Client: Which surface of the target does this minibinder cover? The target is a Macro domain O-acetyl-ADP-ribose deacetylase from Actinomycetes, and the binder has 92 residues.

Target sequence: MIVQGSGDLLDADVDALVNAVNCVGVMGKGLALQFKQRFPGYFAAYAAACAAGEVRLGQVHVVSLDRCFISFPTKGHFRSRSKLSDVASGLDDLVRVIDSLGLRSVAVPPLGAGLGGLSWADVEPLIAAKLGPLDATVLVYRPENAVRLGL

Starting binder: SDEEEIANIIEDIKVFAKYGKEFSEELRARVFAKQLAGIMEGVLELVRELGDREMRRRFLSELIEEGEEALKKIDSEELRRMVERLREVRAQ

Computed backbone of the complex, before any changes:
Amino acid sequence: MIVQGSGDLLDADVDALVNAVNCVGVMGKGLALQFKQRFPGYFAAYAAACAAGEVRLGQVHVVSLDRCFISFPTKGHFRSRSKLSDVASGLDDLVRVIDSLGLRSVAVPPLGAGLGGLSWADVEPLIAAKLGPLDATVLVYRPENAVRLGL
Amino acid sequence: SDEEEIANIIEDIKVFAKYGKEFSEELRARVFAKQLAGIMEGVLELVRELGDREMRRRFLSELIEEGEEALKKIDSEELRRMVERLREVRAQ
């Protein structure tokens, strides 16, 4: 069930927070930078996974610490743009992970529609189609607030 | 700003470079060196767009230092060429 997220994604009261990441291990600006600043232990685990080649487009990467974090690669490199096909594949894997971990709620950013350069008009229907059928509560955050500063 | 983004990514490079101390396999060392060189190339693209010459030189010097430290532990032609390229740009 999709619900529109409001406020700061990082403050959402959900089982897992989803972060839009690259595959190379940097969080230099936008939402990713906010994750690094708030959750330095999560960033360390993400960076280690990238160094090991474990973060790849089309798959999500789970870090279970005091919270569940899900890295969703939307770009191969921080200088790259996103491809809609990579977002679609990543969403299929996110569905698998939500089911396998029994997550009851997740907070999802506008995957690829911020710094990745995809149109929200293209990304939103994908999110709705892939995550809408889930019993889990999916808080979907829009890019319009992100466009103002650093998302 | 681009300046703030560059500074943040350089800090990430410092964290990323520390994982070179933990390499146990030649394959992982090659993957690490390739990824580090790729990150540095992306940062170089951003640095070239800065108008402040002294800030460009400072950021390039930080990247060179990190690359040189990594090369002490990893023999990578790709990373060595990246460091040489950084030195050439700094000299301009």

Consultant: The site combines a glycine-rich loop, a neighbouring loop with bulkier side chains, and a helical surface rich in alanine. All the structures and binding effects we discuss are computed, and none has been measured.

Client: Let's call the best design so far the template. What does V to A at position 47 do?

Consultant: The starting binder has no reliable placement on the target, so its V47, in the second helix, has no contacts to describe. Predicted binding is essentially unchanged. The variant's placement is just as uncertain, and the starting design remains the template.

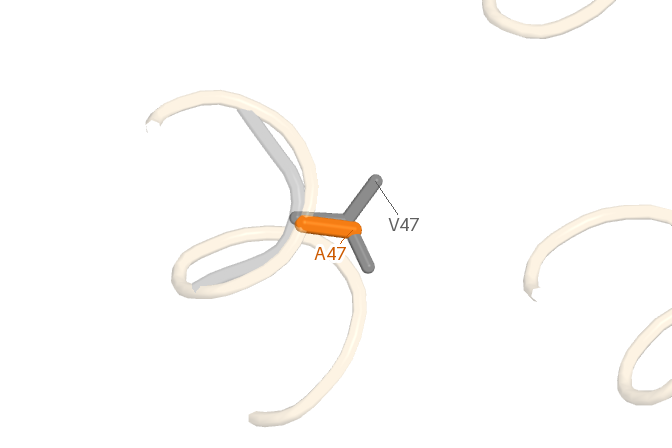
V to A at binder position 47, with the old side chain gray and the new one orange; target residues, otherwise blue, are too distant to appear. These views use one predicted model apiece and draw its polar contacts as dashes; only those that persist from model to model count as bonds in the text.

Client: And G to E at position 42, in the same helix?

Consultant: Binder G42 likewise has no assignable partners. This variant is a poorer predicted binder and is set aside. It also lacks a settled position, so contacts cannot explain the loss.

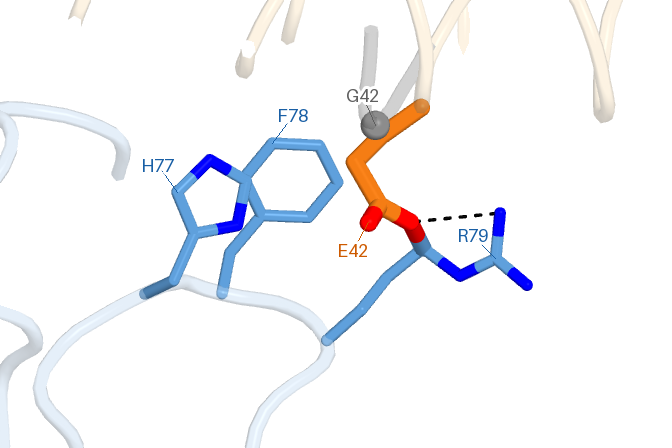
G to E at binder position 42, with target H77, F78 and R79.

Client: What about F to L at position 16, in the first helix?

Consultant: What binder F16 touches is also uncertain. The replacement is predicted to strengthen binding. The binder now takes up a defined position, with L16 against target G25 and A47. Leucine probably fits between these small loop and helix residues more easily than a rigid aromatic ring. This variant becomes the template.

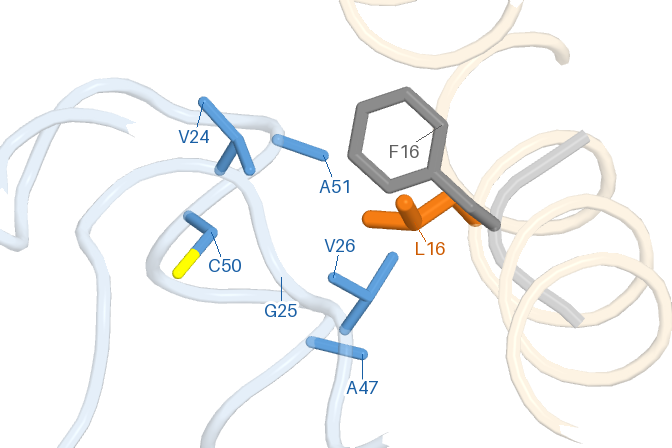
F to L at binder position 16, with target G25, A47 and A51.

Client: How does D to S at position 12 fare?

Consultant: Binder D12 rests against target V26 and F43, hydrogen-bonds to the M27 backbone and forms a salt bridge with K36. Predicted binding is greatly reduced, and the variant loses its defined placement. Serine is shorter and uncharged, so it probably cannot replace that whole network. D12 stays.

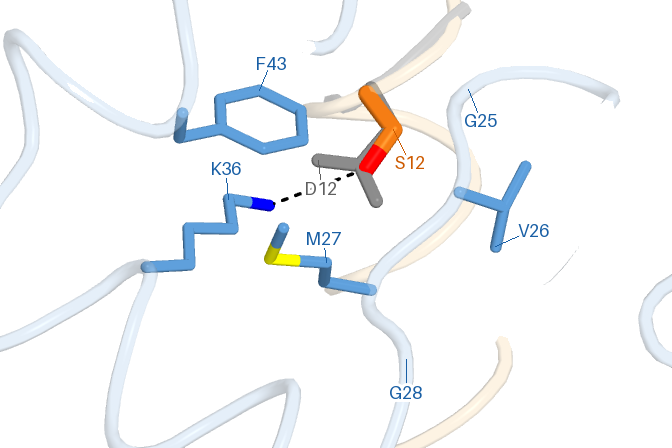
D to S at binder position 12, with target V26, M27, K36 and F43.

Client: What happens with I to M at position 9?

Consultant: Binder I9 nestles among target V26, G28 and F78. Methionine is predicted to weaken binding sharply, and no dependable arrangement emerges. Both residues are hydrophobic, which suggests that a compact, branched shape suits this spot more than a long, flexible one. The template keeps I9.

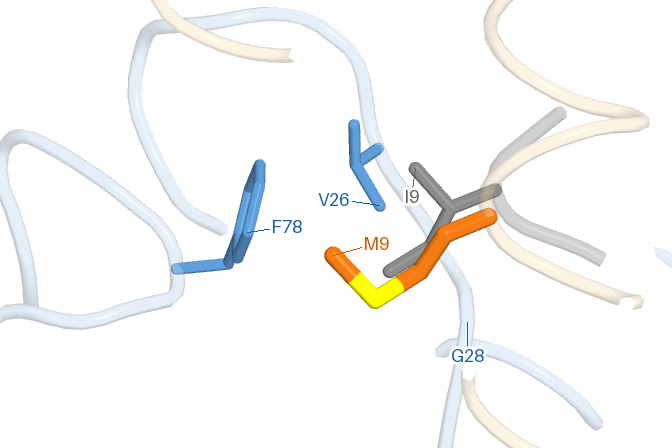
I to M at binder position 9, with target V26, G28 and F78.

Client: And N to R at position 8?

Consultant: Binder N8 hydrogen-bonds to the backbone of target G28 and touches G28 and L33, while its own backbone bonds to target K36. The variant is a far poorer predicted binder, with no clear placement, and is dropped. Arginine may be too long to sit against the loop, and its positive charge would lie near target K29 and K36.

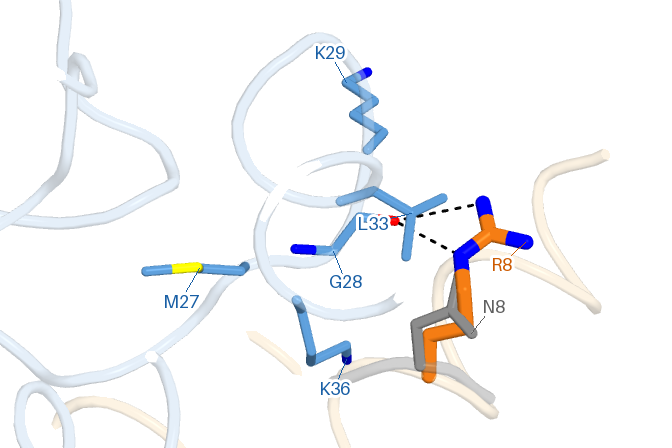
N to R at binder position 8, with target G28, K29, L33 and K36.

Client: What does I to L at position 39 do?

Consultant: Binder I39, on the second helix, lies against target V24 and V26. The replacement is predicted to be strongly deleterious, leaving the complex poorly defined. Leucine has the same size but branches farther from the backbone, so the fit against these valines may depend on exact shape. I39 is retained.

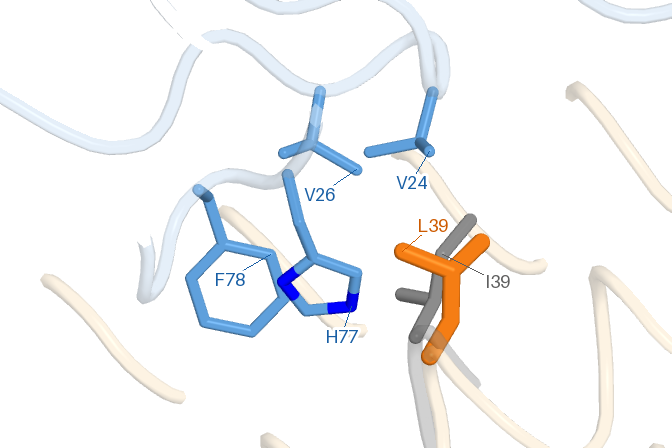
I to L at binder position 39, with target V24, V26, H77 and F78.

Client: How about L to T at position 16?

Consultant: Binder L16 spans target G25 and A47. Threonine is predicted to diminish binding. It hydrogen-bonds to the target G25 backbone and touches A51, but binder E5 and I9 lose contact with target G28, and binder Q35 loses its bond to the target V24 backbone. The new polar contact seems to come with a less favorable seating, so L16 stays.

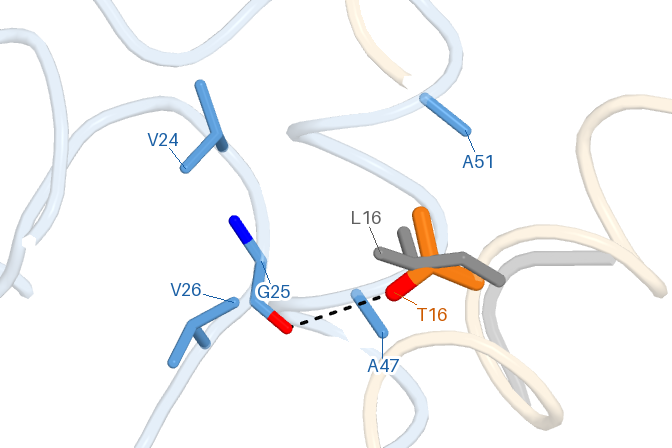
L to T at binder position 16, with target G25, A47 and A51.

Client: And V to M at position 43?

Consultant: Binder V43 only grazes target F78. With methionine, predicted binding is reduced. The longer side chain does settle against F78, but binder F32 loses its contact with target A51. Extra bulk here may tilt the helix at a cost elsewhere. The template keeps V43.

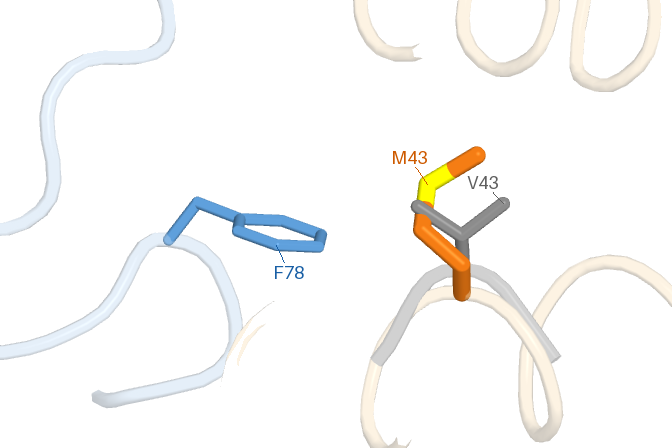
V to M at binder position 43, with target F78.

Client: What comes of N to T at position 8?

Consultant: Binder N8 bonds to the target G28 backbone and also meets L33 and K36. The replacement is predicted to weaken binding and is not adopted. The variant cannot be placed with confidence, though one possibility is that threonine's hydroxyl lacks the reach of the asparagine amide.

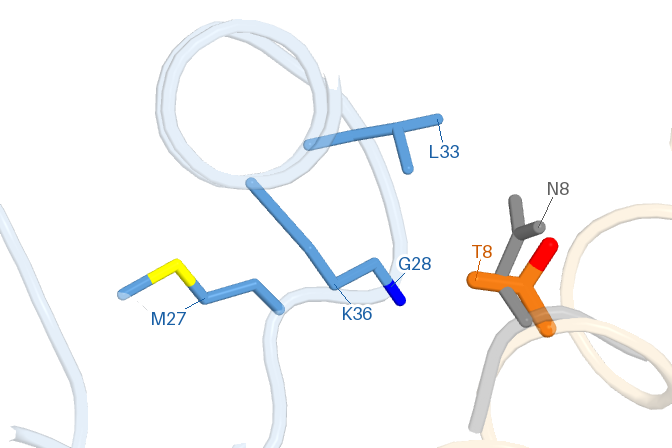
N to T at binder position 8, with target G28, L33 and K36.

Client: What about F to N at position 32?

Consultant: Binder F32 covers target A51. This variant is a poorer predicted binder. N32 finds no lasting partner, and binder F23 also parts from A51. A small polar residue probably cannot sustain the hydrophobic cluster around that alanine, so F32 remains.

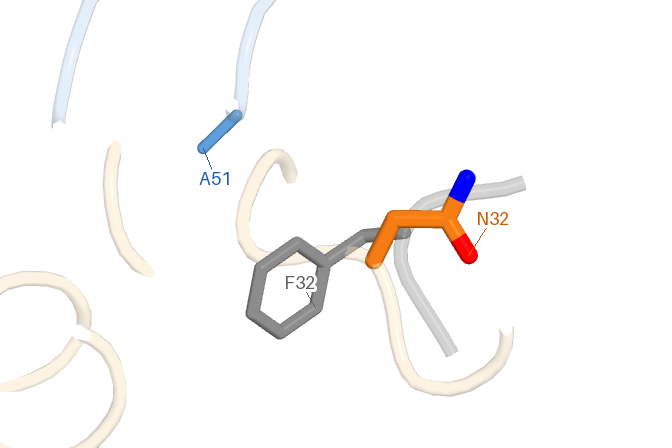
F to N at binder position 32, with target A51.

Client: And N to V at position 8?

Consultant: Binder N8 combines packing against target G28 and L33 with hydrogen bonds to G28 and K36. Valine is predicted to be deleterious. It preserves the packing without the hydrogen bonds, and binder E5 and I9 slip away from target G28. Together with arginine and threonine, this suggests the loop favors asparagine's particular length and polar tip. N8 stays.

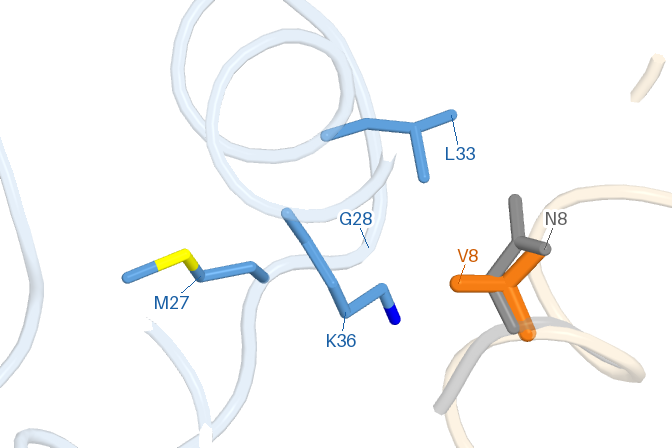
N to V at binder position 8, with target M27, G28, L33 and K36.

Client: How does D to Q at position 12 turn out?

Consultant: Binder D12 links the target M27 backbone and K36 while touching V26 and F43. Glutamine is predicted to diminish binding greatly, and the binder's position becomes uncertain. An amide can still form hydrogen bonds, so the missing charge or added length is the likely problem. The template is unaltered.

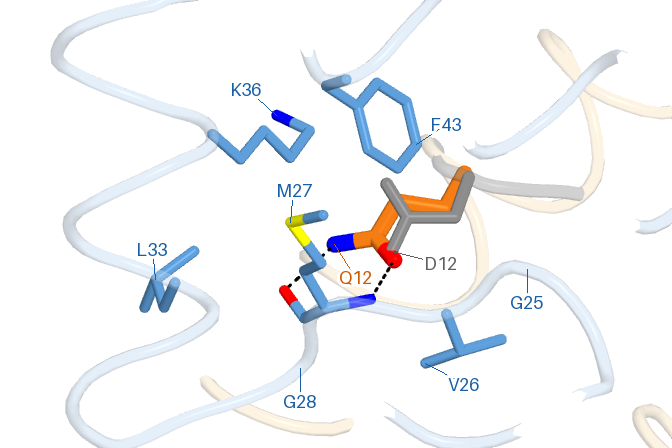
D to Q at binder position 12, with target V26, M27, K36 and F43.

Client: What does Y to I at position 19 do?

Consultant: Binder Y19, on the first helix, leans on target A48. The variant is a far better predicted binder. I19 contacts target A47 as well as A48. Alanines offer a shallow, nonpolar surface, which a compact aliphatic side chain probably covers more snugly than a large ring with a hydroxyl. This becomes the template, carrying both L16 and I19.

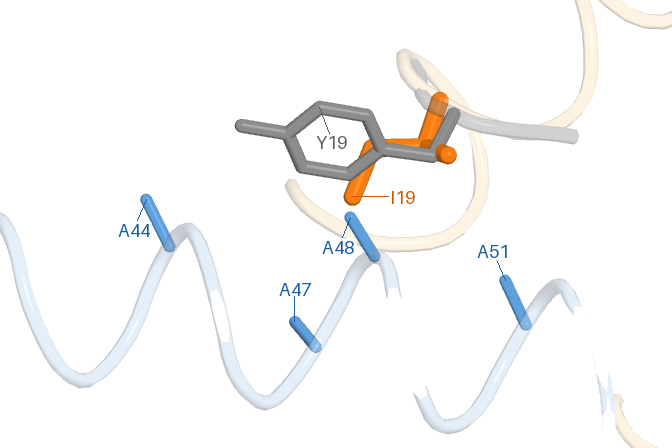
Y to I at binder position 19, with target A44, A47, A48 and A51.

Client: And I to V at position 9?

Consultant: In this template, binder I9 still touches target V26, G28 and F78. The replacement is predicted to be roughly neutral. V9 keeps V26 and F78 but gives up G28. Unlike methionine, valine shares isoleucine's branching next to the backbone, which may be what matters. With no clear gain, I9 stays.

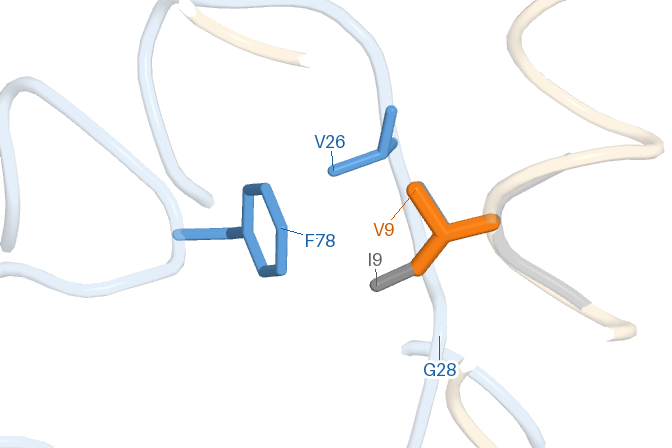
I to V at binder position 9, with target V26, G28 and F78.

Client: What about D to S at position 12 on this template?

Consultant: Binder D12 contacts target V26, K36 and F43, with its bond to the M27 backbone and its salt bridge to K36. Serine is predicted to weaken binding greatly. S12 still touches V26 and F43 and bonds to M27, and the backbone of binder N8 gains a bond to target K36. However, the salt bridge becomes an ordinary hydrogen bond. As with glutamine, that points to the negative charge as important. D12 is kept.

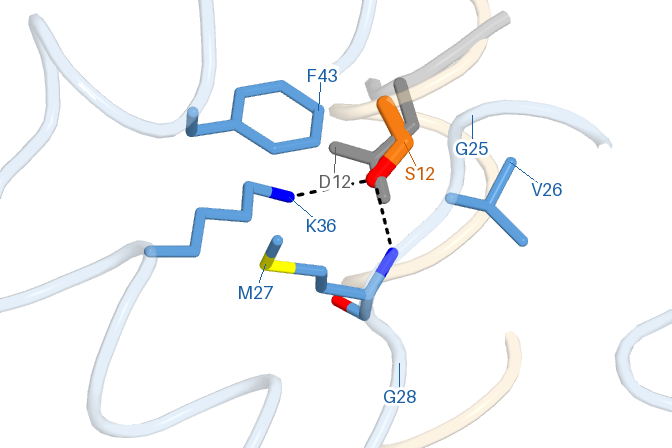
D to S at binder position 12, with target V26, M27, K36 and F43.

Client: How does L to F at position 16 fare alongside I19?

Consultant: Binder L16 sits against target G25 and A47. Restoring phenylalanine gives a much poorer predicted binder. The ring contacts target A51 instead, binder F32 loses A51, and binder Q35 loses both its packing and its hydrogen bond with target V24. The larger residue appears to displace its neighbours, so the template keeps leucine.

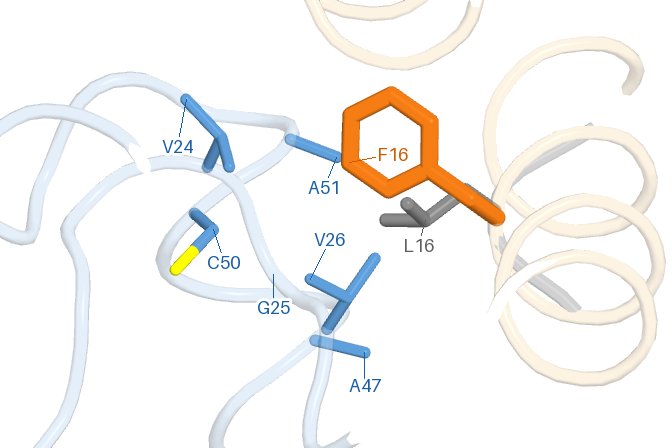
L to F at binder position 16, with target V24, G25, A47 and A51.

Client: And Q to M at position 35?

Consultant: Binder Q35 touches target V24 and hydrogen-bonds to its backbone. Predicted binding is about the same. M35 keeps the packing without the bond, suggesting that the bond adds little or that nonpolar contact compensates. The replacement is not carried forward.

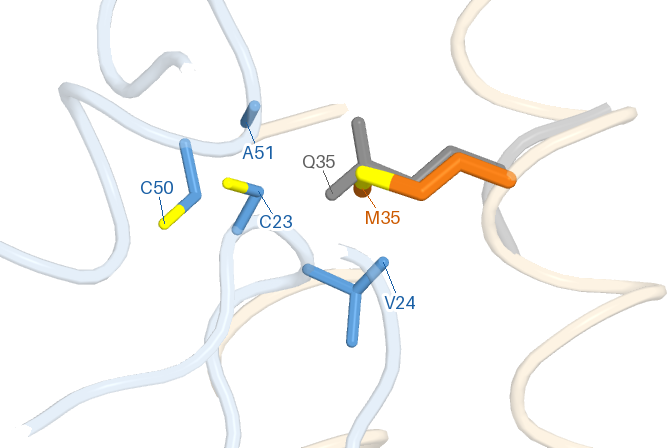
Q to M at binder position 35, with target C23, V24, C50 and A51.

Client: Which design comes out best overall?

Consultant: The one with F to L at position 16 and Y to I at position 19. It is a far better predicted binder than the start, with a confidently modelled interface.

Its sequence is: SDEEEIANIIEDIKVLAKIGKEFSEELRARVFAKQLAGIMEGVLELVRELGDREMRRRFLSELIEEGEEALKKIDSEELRRMVERLREVRAQ

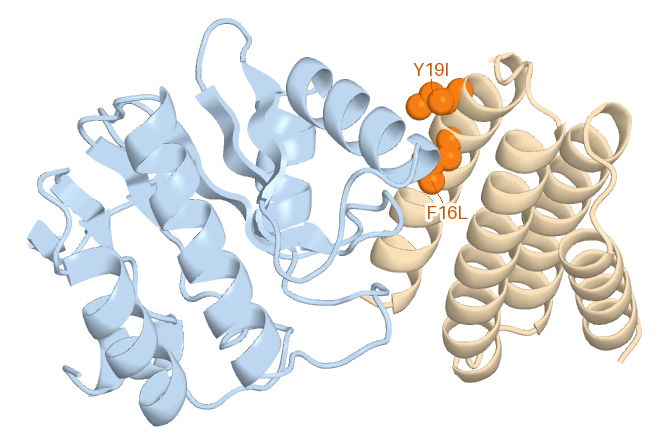
The whole final complex, with the target pale blue, the binder pale orange and the replaced side chains, L16 and I19, as orange spheres.

Client: So what does this target want from a binder?

Consultant: The predictions favor precise polar anchors on the binder's first helix. Asparagine at position 8 bonds to the target G28 backbone, and negatively charged aspartate at 12 engages the target M27 backbone and K36.

Around them, the predictions favor aliphatic side chains of the right shape: isoleucine or valine at 9 against target V26 and F78, leucine at 16 against G25 and A47, isoleucine at 19 over A47 and A48, and isoleucine at 39 against V24 and V26. Binder F32 supplies hydrophobic cover for target A51, while position 35 accepts glutamine or methionine. Binder E5 and E45 form modelled salt bridges with target K29 and R79 respectively, though no variant tests their value.

For predicted binding, avoid removing the charge at binder position 12, placing aromatic rings at 16 or 19, and using methionine at 9 or 43. Small polar residues at 16 or 32 are also disfavored, as are arginine, threonine and valine at 8, and even leucine at 39.